# Mutating a minibinder against a protein adenylyltransferase

The site on this protein adenylyltransferase poses a mixed chemical problem: exposed hydrophobic side chains lie beside acidic ones, so a binder must cover a greasy surface while accommodating charges that are costly to bury. The starting design is a 63-residue minibinder that meets the site with two helices. All structures and changes in binding described here are predictions, not measurements.

Target sequence: MRTIEDVKSILSRHKEKLRQNYKVKEIGIFGSYARGEQKEISDVDIMVEFEEPVGFGFIHLADFLENLLGVKVDLTTRDAIKPNRWKYIKDDLIYV

Starting binder sequence: NRRERIEQLIEDLIQAFREKVEYRERQRRAGLENDPETRRRVRRYEKFMQYLVNELIEVLEEQ

The predicted pose of the binder on its target:
């Protein structure tokens, strides 16, 4: 089973590619993985901020992350998180 | 320019919606309409569309 440390390590090693190929400015992990409460079937909750508009790059990034991590990914942008959700998410969020 | 960005975002939204509908229909024809993976991928398109809507709103507010 993937752990938060596995996810962090893999993302960290690919950070330049994420920036160059997918325009990722910031990337973080939240939810059950960040709290150490994930189960075998759990998706990895990933929050991303892009340095510029990416259009369908969003879908391509989600697919890339699933292939890279070998687990299901739930990709969310920072601006899609409503204020009432953000106050809970930001306490769990682990930036890479 | 601003007009081109708006037009591209609208085109992307229409395309994202079409892809969601086409995917759901393929899954329905295959008997997988209620499969958890089908619902997960549909939700991914919906999150993508939310991202595009937020971008469009931001461009419109730049005025």
């Amino acid at each position: 089973m993937r752990t938060i440390e596995d996810v962090k390590s893999i993302l960290s090693r690919h950070k330049e590619k994420l920036r160059q190929n997918y325009k990722v400015k910031e990337i973080g992990i939240f939810g059950s993985y960040a709290r150490g409460e994930q189960k075998e079937i759990s998706d990895v909750d990933i929050m991303v901020e892009f340095e510029e508009p990416v259009g369908f790059g969003f879908i391509h990034l989600a697919d890339f992350l699933e292939n890279l991590l070998g687990v299901k990914v739930d990709l969310t942008t920072r601006d899609a998180i409503k204020p009432n959700r953000w106050k809970y998410i930001k306490d769990d969020l682990i930036y890479v | 320019n601003r007009r081109e960005r708006i037009e591209q975002l609208i085109e992307d939204l229409i395309q994202a919606f079409r892809e969601k509908v086409e995917y759901r229909e393929r899954q329905r024809r295959a008997g997988l309409e209620n499969d958890p993976e089908t619902r997960r991928r549909v939700r991914r398109y919906e999150k993508f569309m939310q991202y595009l809507v937020n971008e469009l709103i931001e461009v419109l507010e730049e005025q």

Mutations always refer to the binder, and each step is built on and compared with the best design so far.

## 1. A16R, R44E, N54R

Together, A16R, R44E and N54R are predicted to be strongly deleterious. Binder R44, on helix 2, originally lies against target I59 and A62, pairs with D63 and E66, and hydrogen-bonds to the V73 backbone. Glutamate plausibly repels those acids, but the variant has no reliable model and the other mutations may contribute.

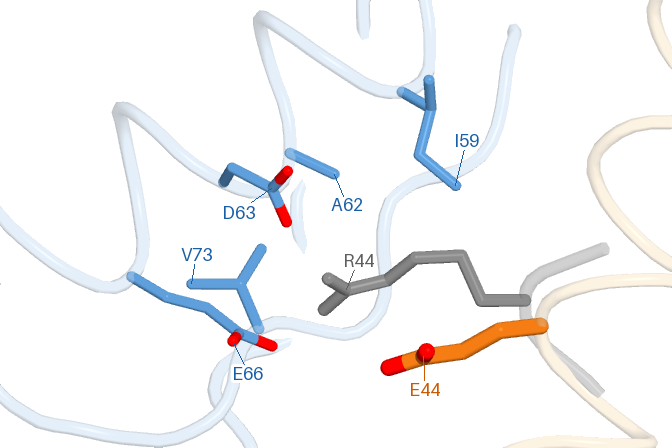
R44E, with the old side chain gray, the new one orange, and target I59, A62, D63, E66 and V73 blue. In every panel, a dashed line is a polar contact in that particular model; the description keeps to bonds found in a majority of the models.

## 2. Q15M, R44Q, L52N

The combination Q15M, R44Q and L52N is predicted to be highly deleterious. It alters a helix 1 contact with target F56, removes the charge facing target D63 and E66, and puts a polar amide near target G55. No dependable complex emerges to separate these effects.

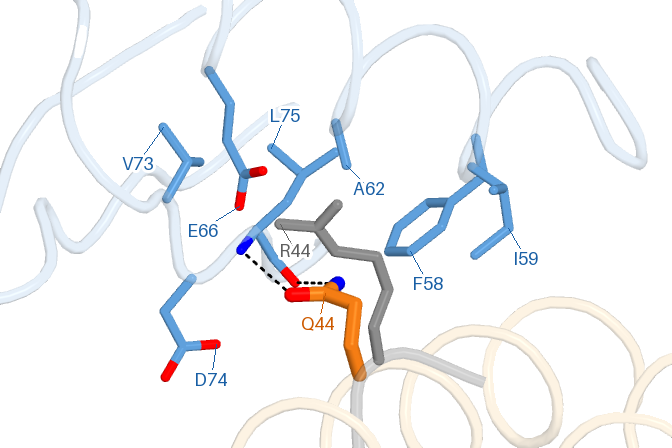
R44Q beside target I59, A62, E66 and V73.

## 3. A16M, R43H

Pairing A16M with R43H is predicted to be markedly deleterious. Methionine packs against target F56, which alanine only grazes, and histidine brushes target D74. Contacts shift elsewhere: binder E55 gains target P53 and V54, while binder E19 and R41 lose target F56 and D63, respectively. Added bulk on helix 1 may reseat the binder unfavorably.

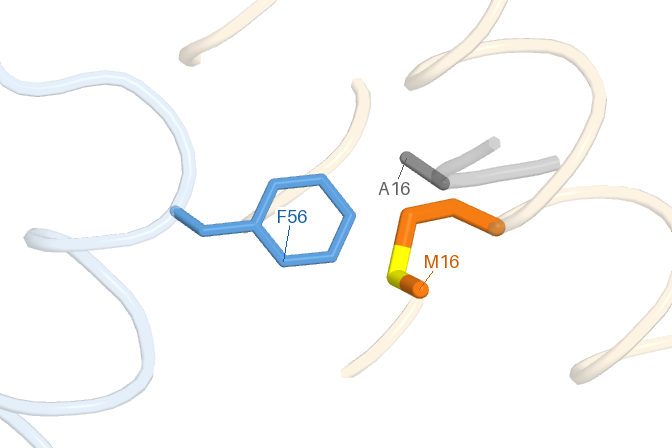
A16M beside target F56.

## 4. E37Y, K47R, L52Y

A strongly deleterious effect is predicted for E37Y, K47R and L52Y. Binder K47 originally pairs with target D74 and hydrogen-bonds to T76. Arginine keeps that charge, while the tyrosines add bulk near target K72 and G55. Without a trustworthy pose, the cause remains open.

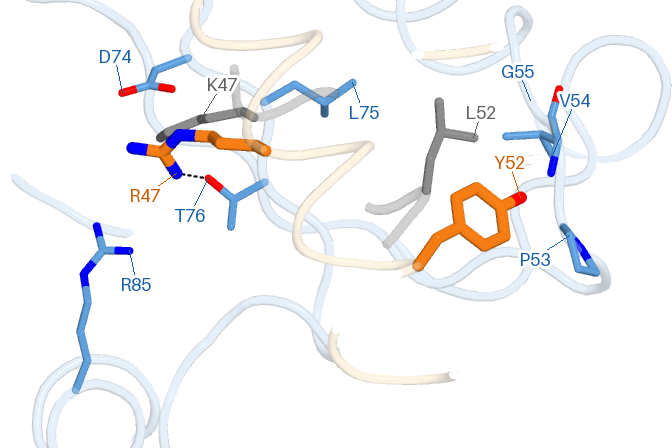
K47R and L52Y with target G55, D74, T76 and R85.

## 5. K47N, F48K, Y51S

K47N, F48K and Y51S are predicted to be severely deleterious as a set. In the starting design, binder F48 covers target G55, F56, F58 and I59, while binder Y51 meets target F50, V54, F58 and T77. The variant cannot be placed confidently, plausibly because it loses both rings and the charge facing target D74.

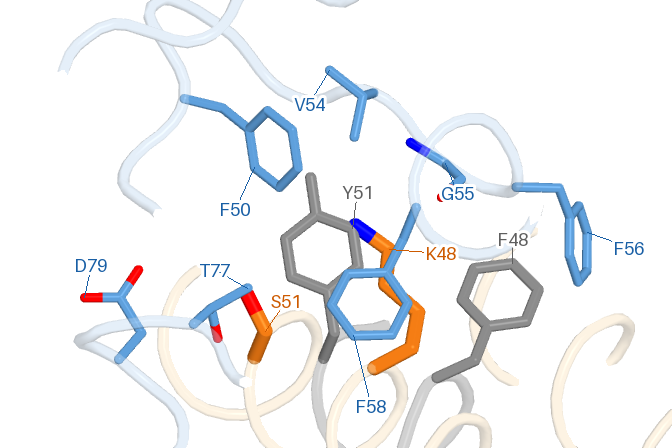
Y51S and F48K among target F50, V54, F56, F58 and T77.

## 6. E37W, R40Q, Y51K

Introducing E37W, R40Q and Y51K is predicted to be strongly deleterious. Glutamine cannot keep binder R40's salt bridge to target E66, and lysine puts a charge where tyrosine meets hydrophobic target residues. Either could matter, although the binding geometry is unresolved.

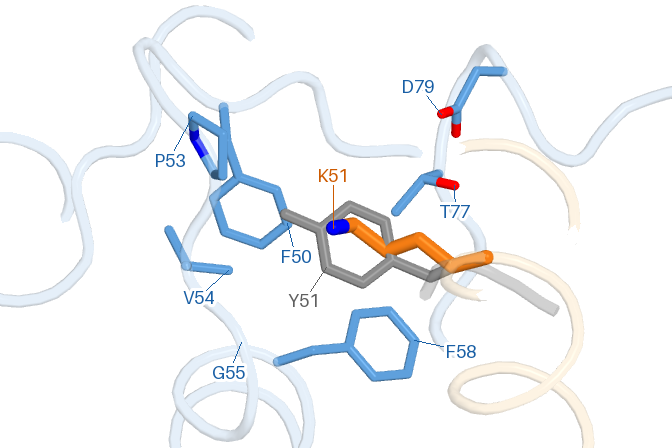
Y51K near target F50, V54, F58 and T77.

## 7. R40K, Y51H

R40K with Y51H is predicted to be highly deleterious. Lysine pairs with target D43, giving up arginine's contacts with E66, K72 and V73. Histidine hydrogen-bonds to target T77 and D79 but loses F50, V54 and F58, suggesting that new polar contacts may not replace tyrosine's packing and its hydrogen bond to the V54 backbone.

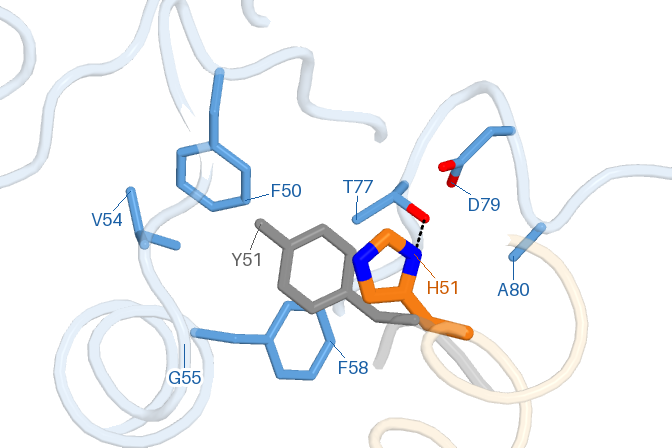
Y51H with target F50, V54, F58, T77 and D79.

## 8. D12E, F48I

For D12E and F48I, the predicted effect is strongly deleterious. Binder position 12 still touches target F56. Isoleucine retains target F56, F58 and I59 but loses G55, and binder R41 loses its salt bridge to target D63. A branched side chain may fit this patch less well than a flat ring.

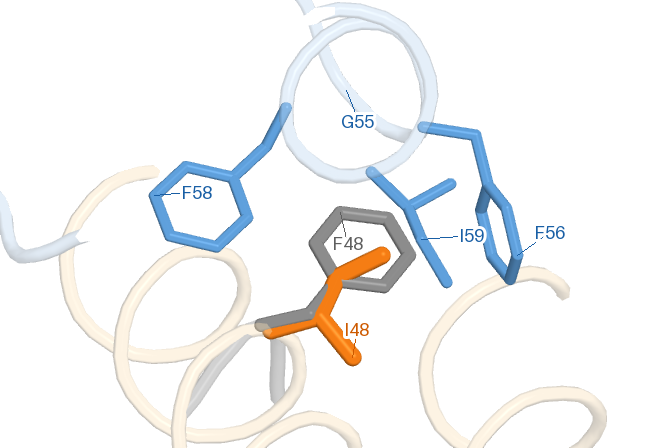
F48I against target G55, F56, F58 and I59.

## 9. E19S, R44A

E19S plus R44A is predicted to be severely deleterious. Both shorten interface side chains, one facing target F56 and the other reaching target D63 and E66. No reliable structure shows which loss matters, and the starting design remains the best design so far.

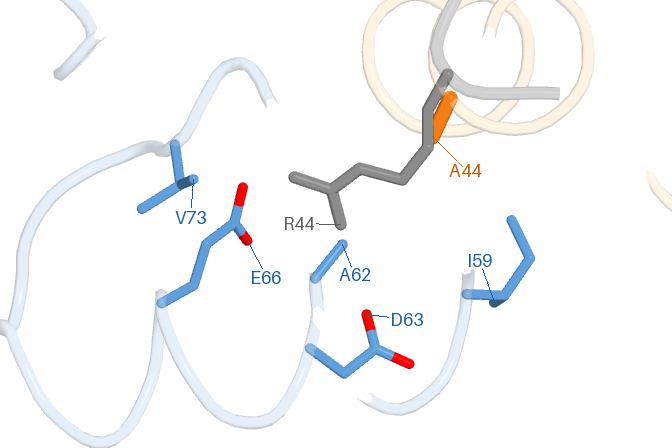
R44A near target I59, A62, D63 and E66.

## 10. E37N, K47R

Combining E37N and K47R is predicted to be beneficial, and both are carried forward. Binder position 37 still only skims target K72. Arginine preserves lysine's bonds to target D74 and T76 and adds packing against F58, despite approaching positive R85. Binder R40 switches from target E66 to D43. The added packing may explain the gain, and K47R's different companions may explain the loss in step 4.

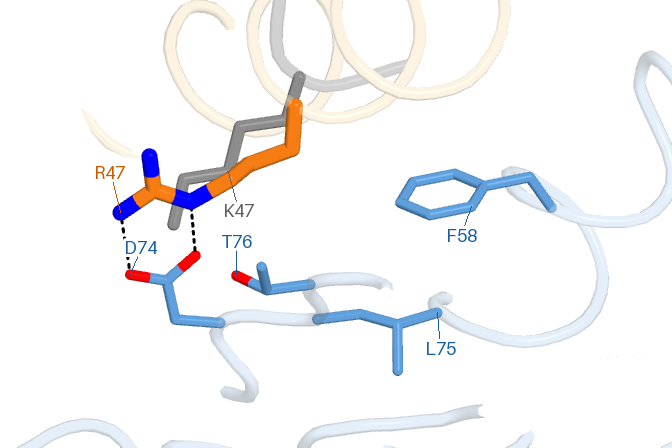
K47R beside target F58, D74, L75 and T76.

## 11. F48N, N54Q

The pair F48N and N54Q is predicted to be markedly deleterious. Binder N48 hydrogen-bonds to the backbone at target G55 and I59 but no longer covers F56, while binder Q54 loses the backbone hydrogen bond to target D79. A small amide is probably a poor substitute for phenylalanine on this nonpolar surface.

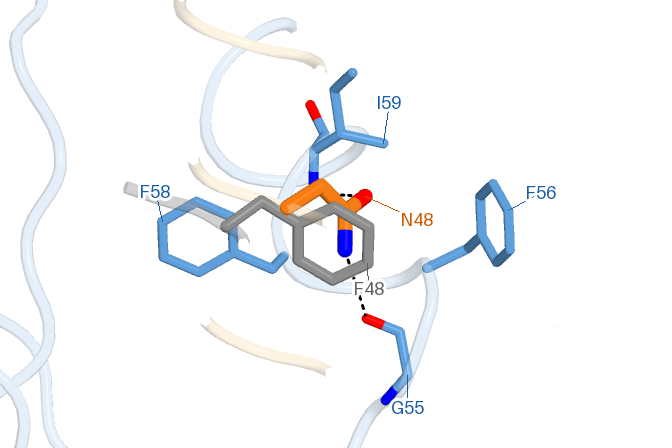
F48N with target G55, F56, F58 and I59.

## 12. N1S, Q50D

N1S and Q50D are jointly predicted to be beneficial and are kept. Binder position 1 has no stable target contact, and position 50 only grazes target A80 before and after. Binder N54 gains packing against A80, and binder E55 no longer sits near the like-charged target D79. The direct contacts do not explain the gain, which may be indirect.

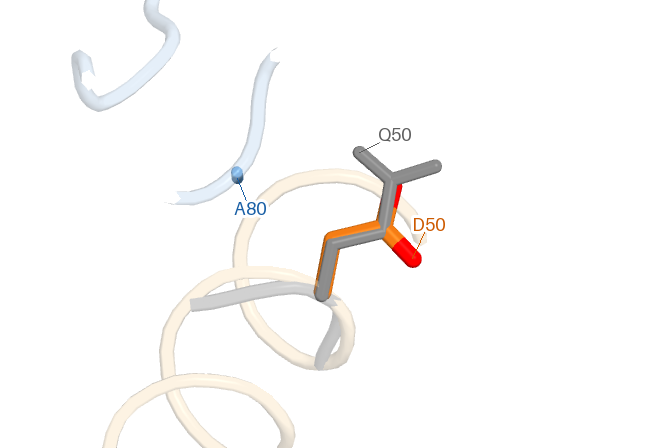
Q50D beside target A80.

## 13. Q8K, A16G, N54A

A beneficial effect is predicted for Q8K, A16G and N54A, so all are retained. Binder K8 lies off the interface, G16 lightly touches target F56, and A54 keeps asparagine's packing against target D79 and A80. Binder E19 gains contact with F56, while binder R47 loses its hydrogen bond to target T76. Alanine may cover this edge at a lower desolvation cost, but its contribution is not isolated.

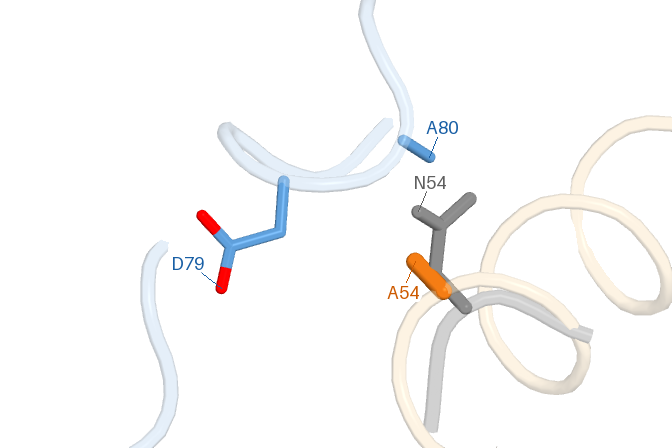
N54A against target D79 and A80.

## 14. R44I, F48W

Together, R44I and F48W are predicted to be strongly deleterious. Isoleucine keeps only target A62 among arginine's partners. Tryptophan retains phenylalanine's contacts and adds a hydrogen bond to the target G55 backbone, but binder D12 leaves target F56. The larger ring, the isoleucine or both may disturb the fit.

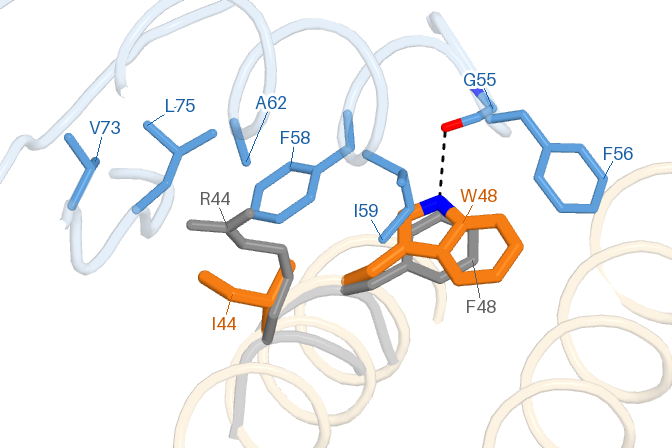
R44I and F48W with target G55, F56, F58, I59 and A62.

## 15. E19D, R44V

E19D with R44V is predicted to be about neutral and is not adopted. Aspartate loosens the contact with target F56. Valine gives up the salt bridges to target D63 and E66 and merely brushes F58, I59 and A62, while binder R47 gains packing against target L75. The contacts do not readily explain this tolerance, which suggests that those salt bridges are dispensable in this background.

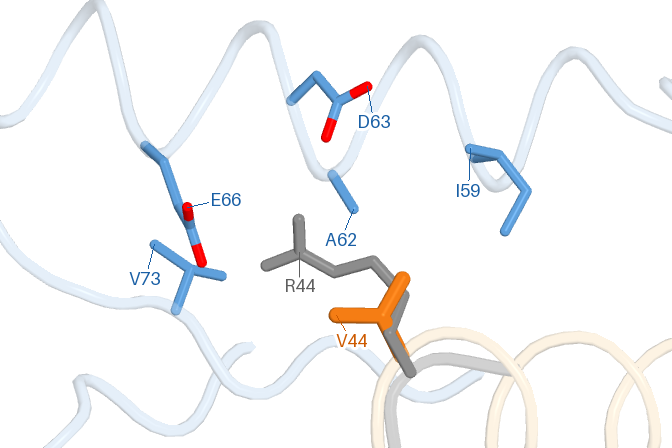
R44V near target I59, A62, D63 and E66.

## 16. R44E, D50G, A54G

The set R44E, D50G and A54G is predicted to be highly deleterious, and no credible complex results. As in step 1, glutamate may repel target D63 and E66. The flexible glycines could also destabilize helix 2 where it passes target D79 and A80.

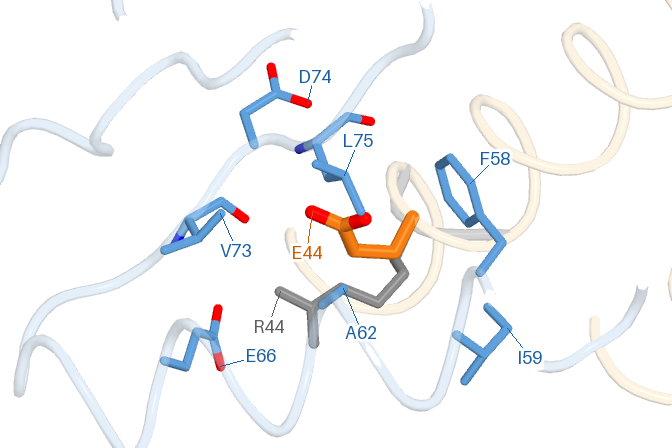
R44E laid onto the earlier design's pose, with target I59, A62, E66 and V73.

## What the predictions favor

The best design comes from step 13 and carries N1S, Q8K, A16G, E37N, K47R, Q50D and N54A. It is predicted to bind far better than the start, with a confidently modelled interface.

Final binder sequence: SRRERIEKLIEDLIQGFREKVEYRERQRRAGLENDPNTRRRVRRYERFMDYLVAELIEVLEEQ

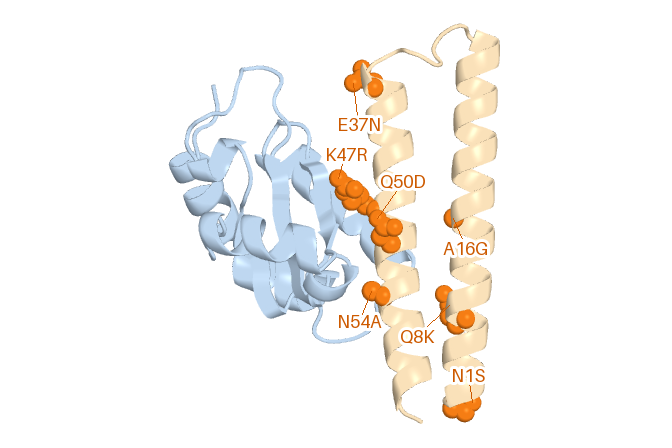
The final complex, with the target pale blue, the binder pale orange and side chains that differ from the start as orange spheres.

Because every step combines mutations, preferences at single positions are inferences. The predictions favor an aromatic center on helix 2, with binder F48 over target G55, F56, F58 and I59, and binder Y51 against target F50, V54, F58 and T77. Binder D12, Q15 and E19 flank target F56 from helix 1.

Around this center, the favored design answers acids with arginines: binder R40 and R43 meet target D43, binder R43 and R47 meet target D74, and binder R44 meets target D63 and E66. Valine at position 44 is tolerated alongside E19D, and small residues suit binder positions 16 and 54.

The predictions disfavor variants that replace binder F48 or Y51, even with other rings, as well as those with glutamate at position 44, bulk at position 16 or paired glycines in helix 2.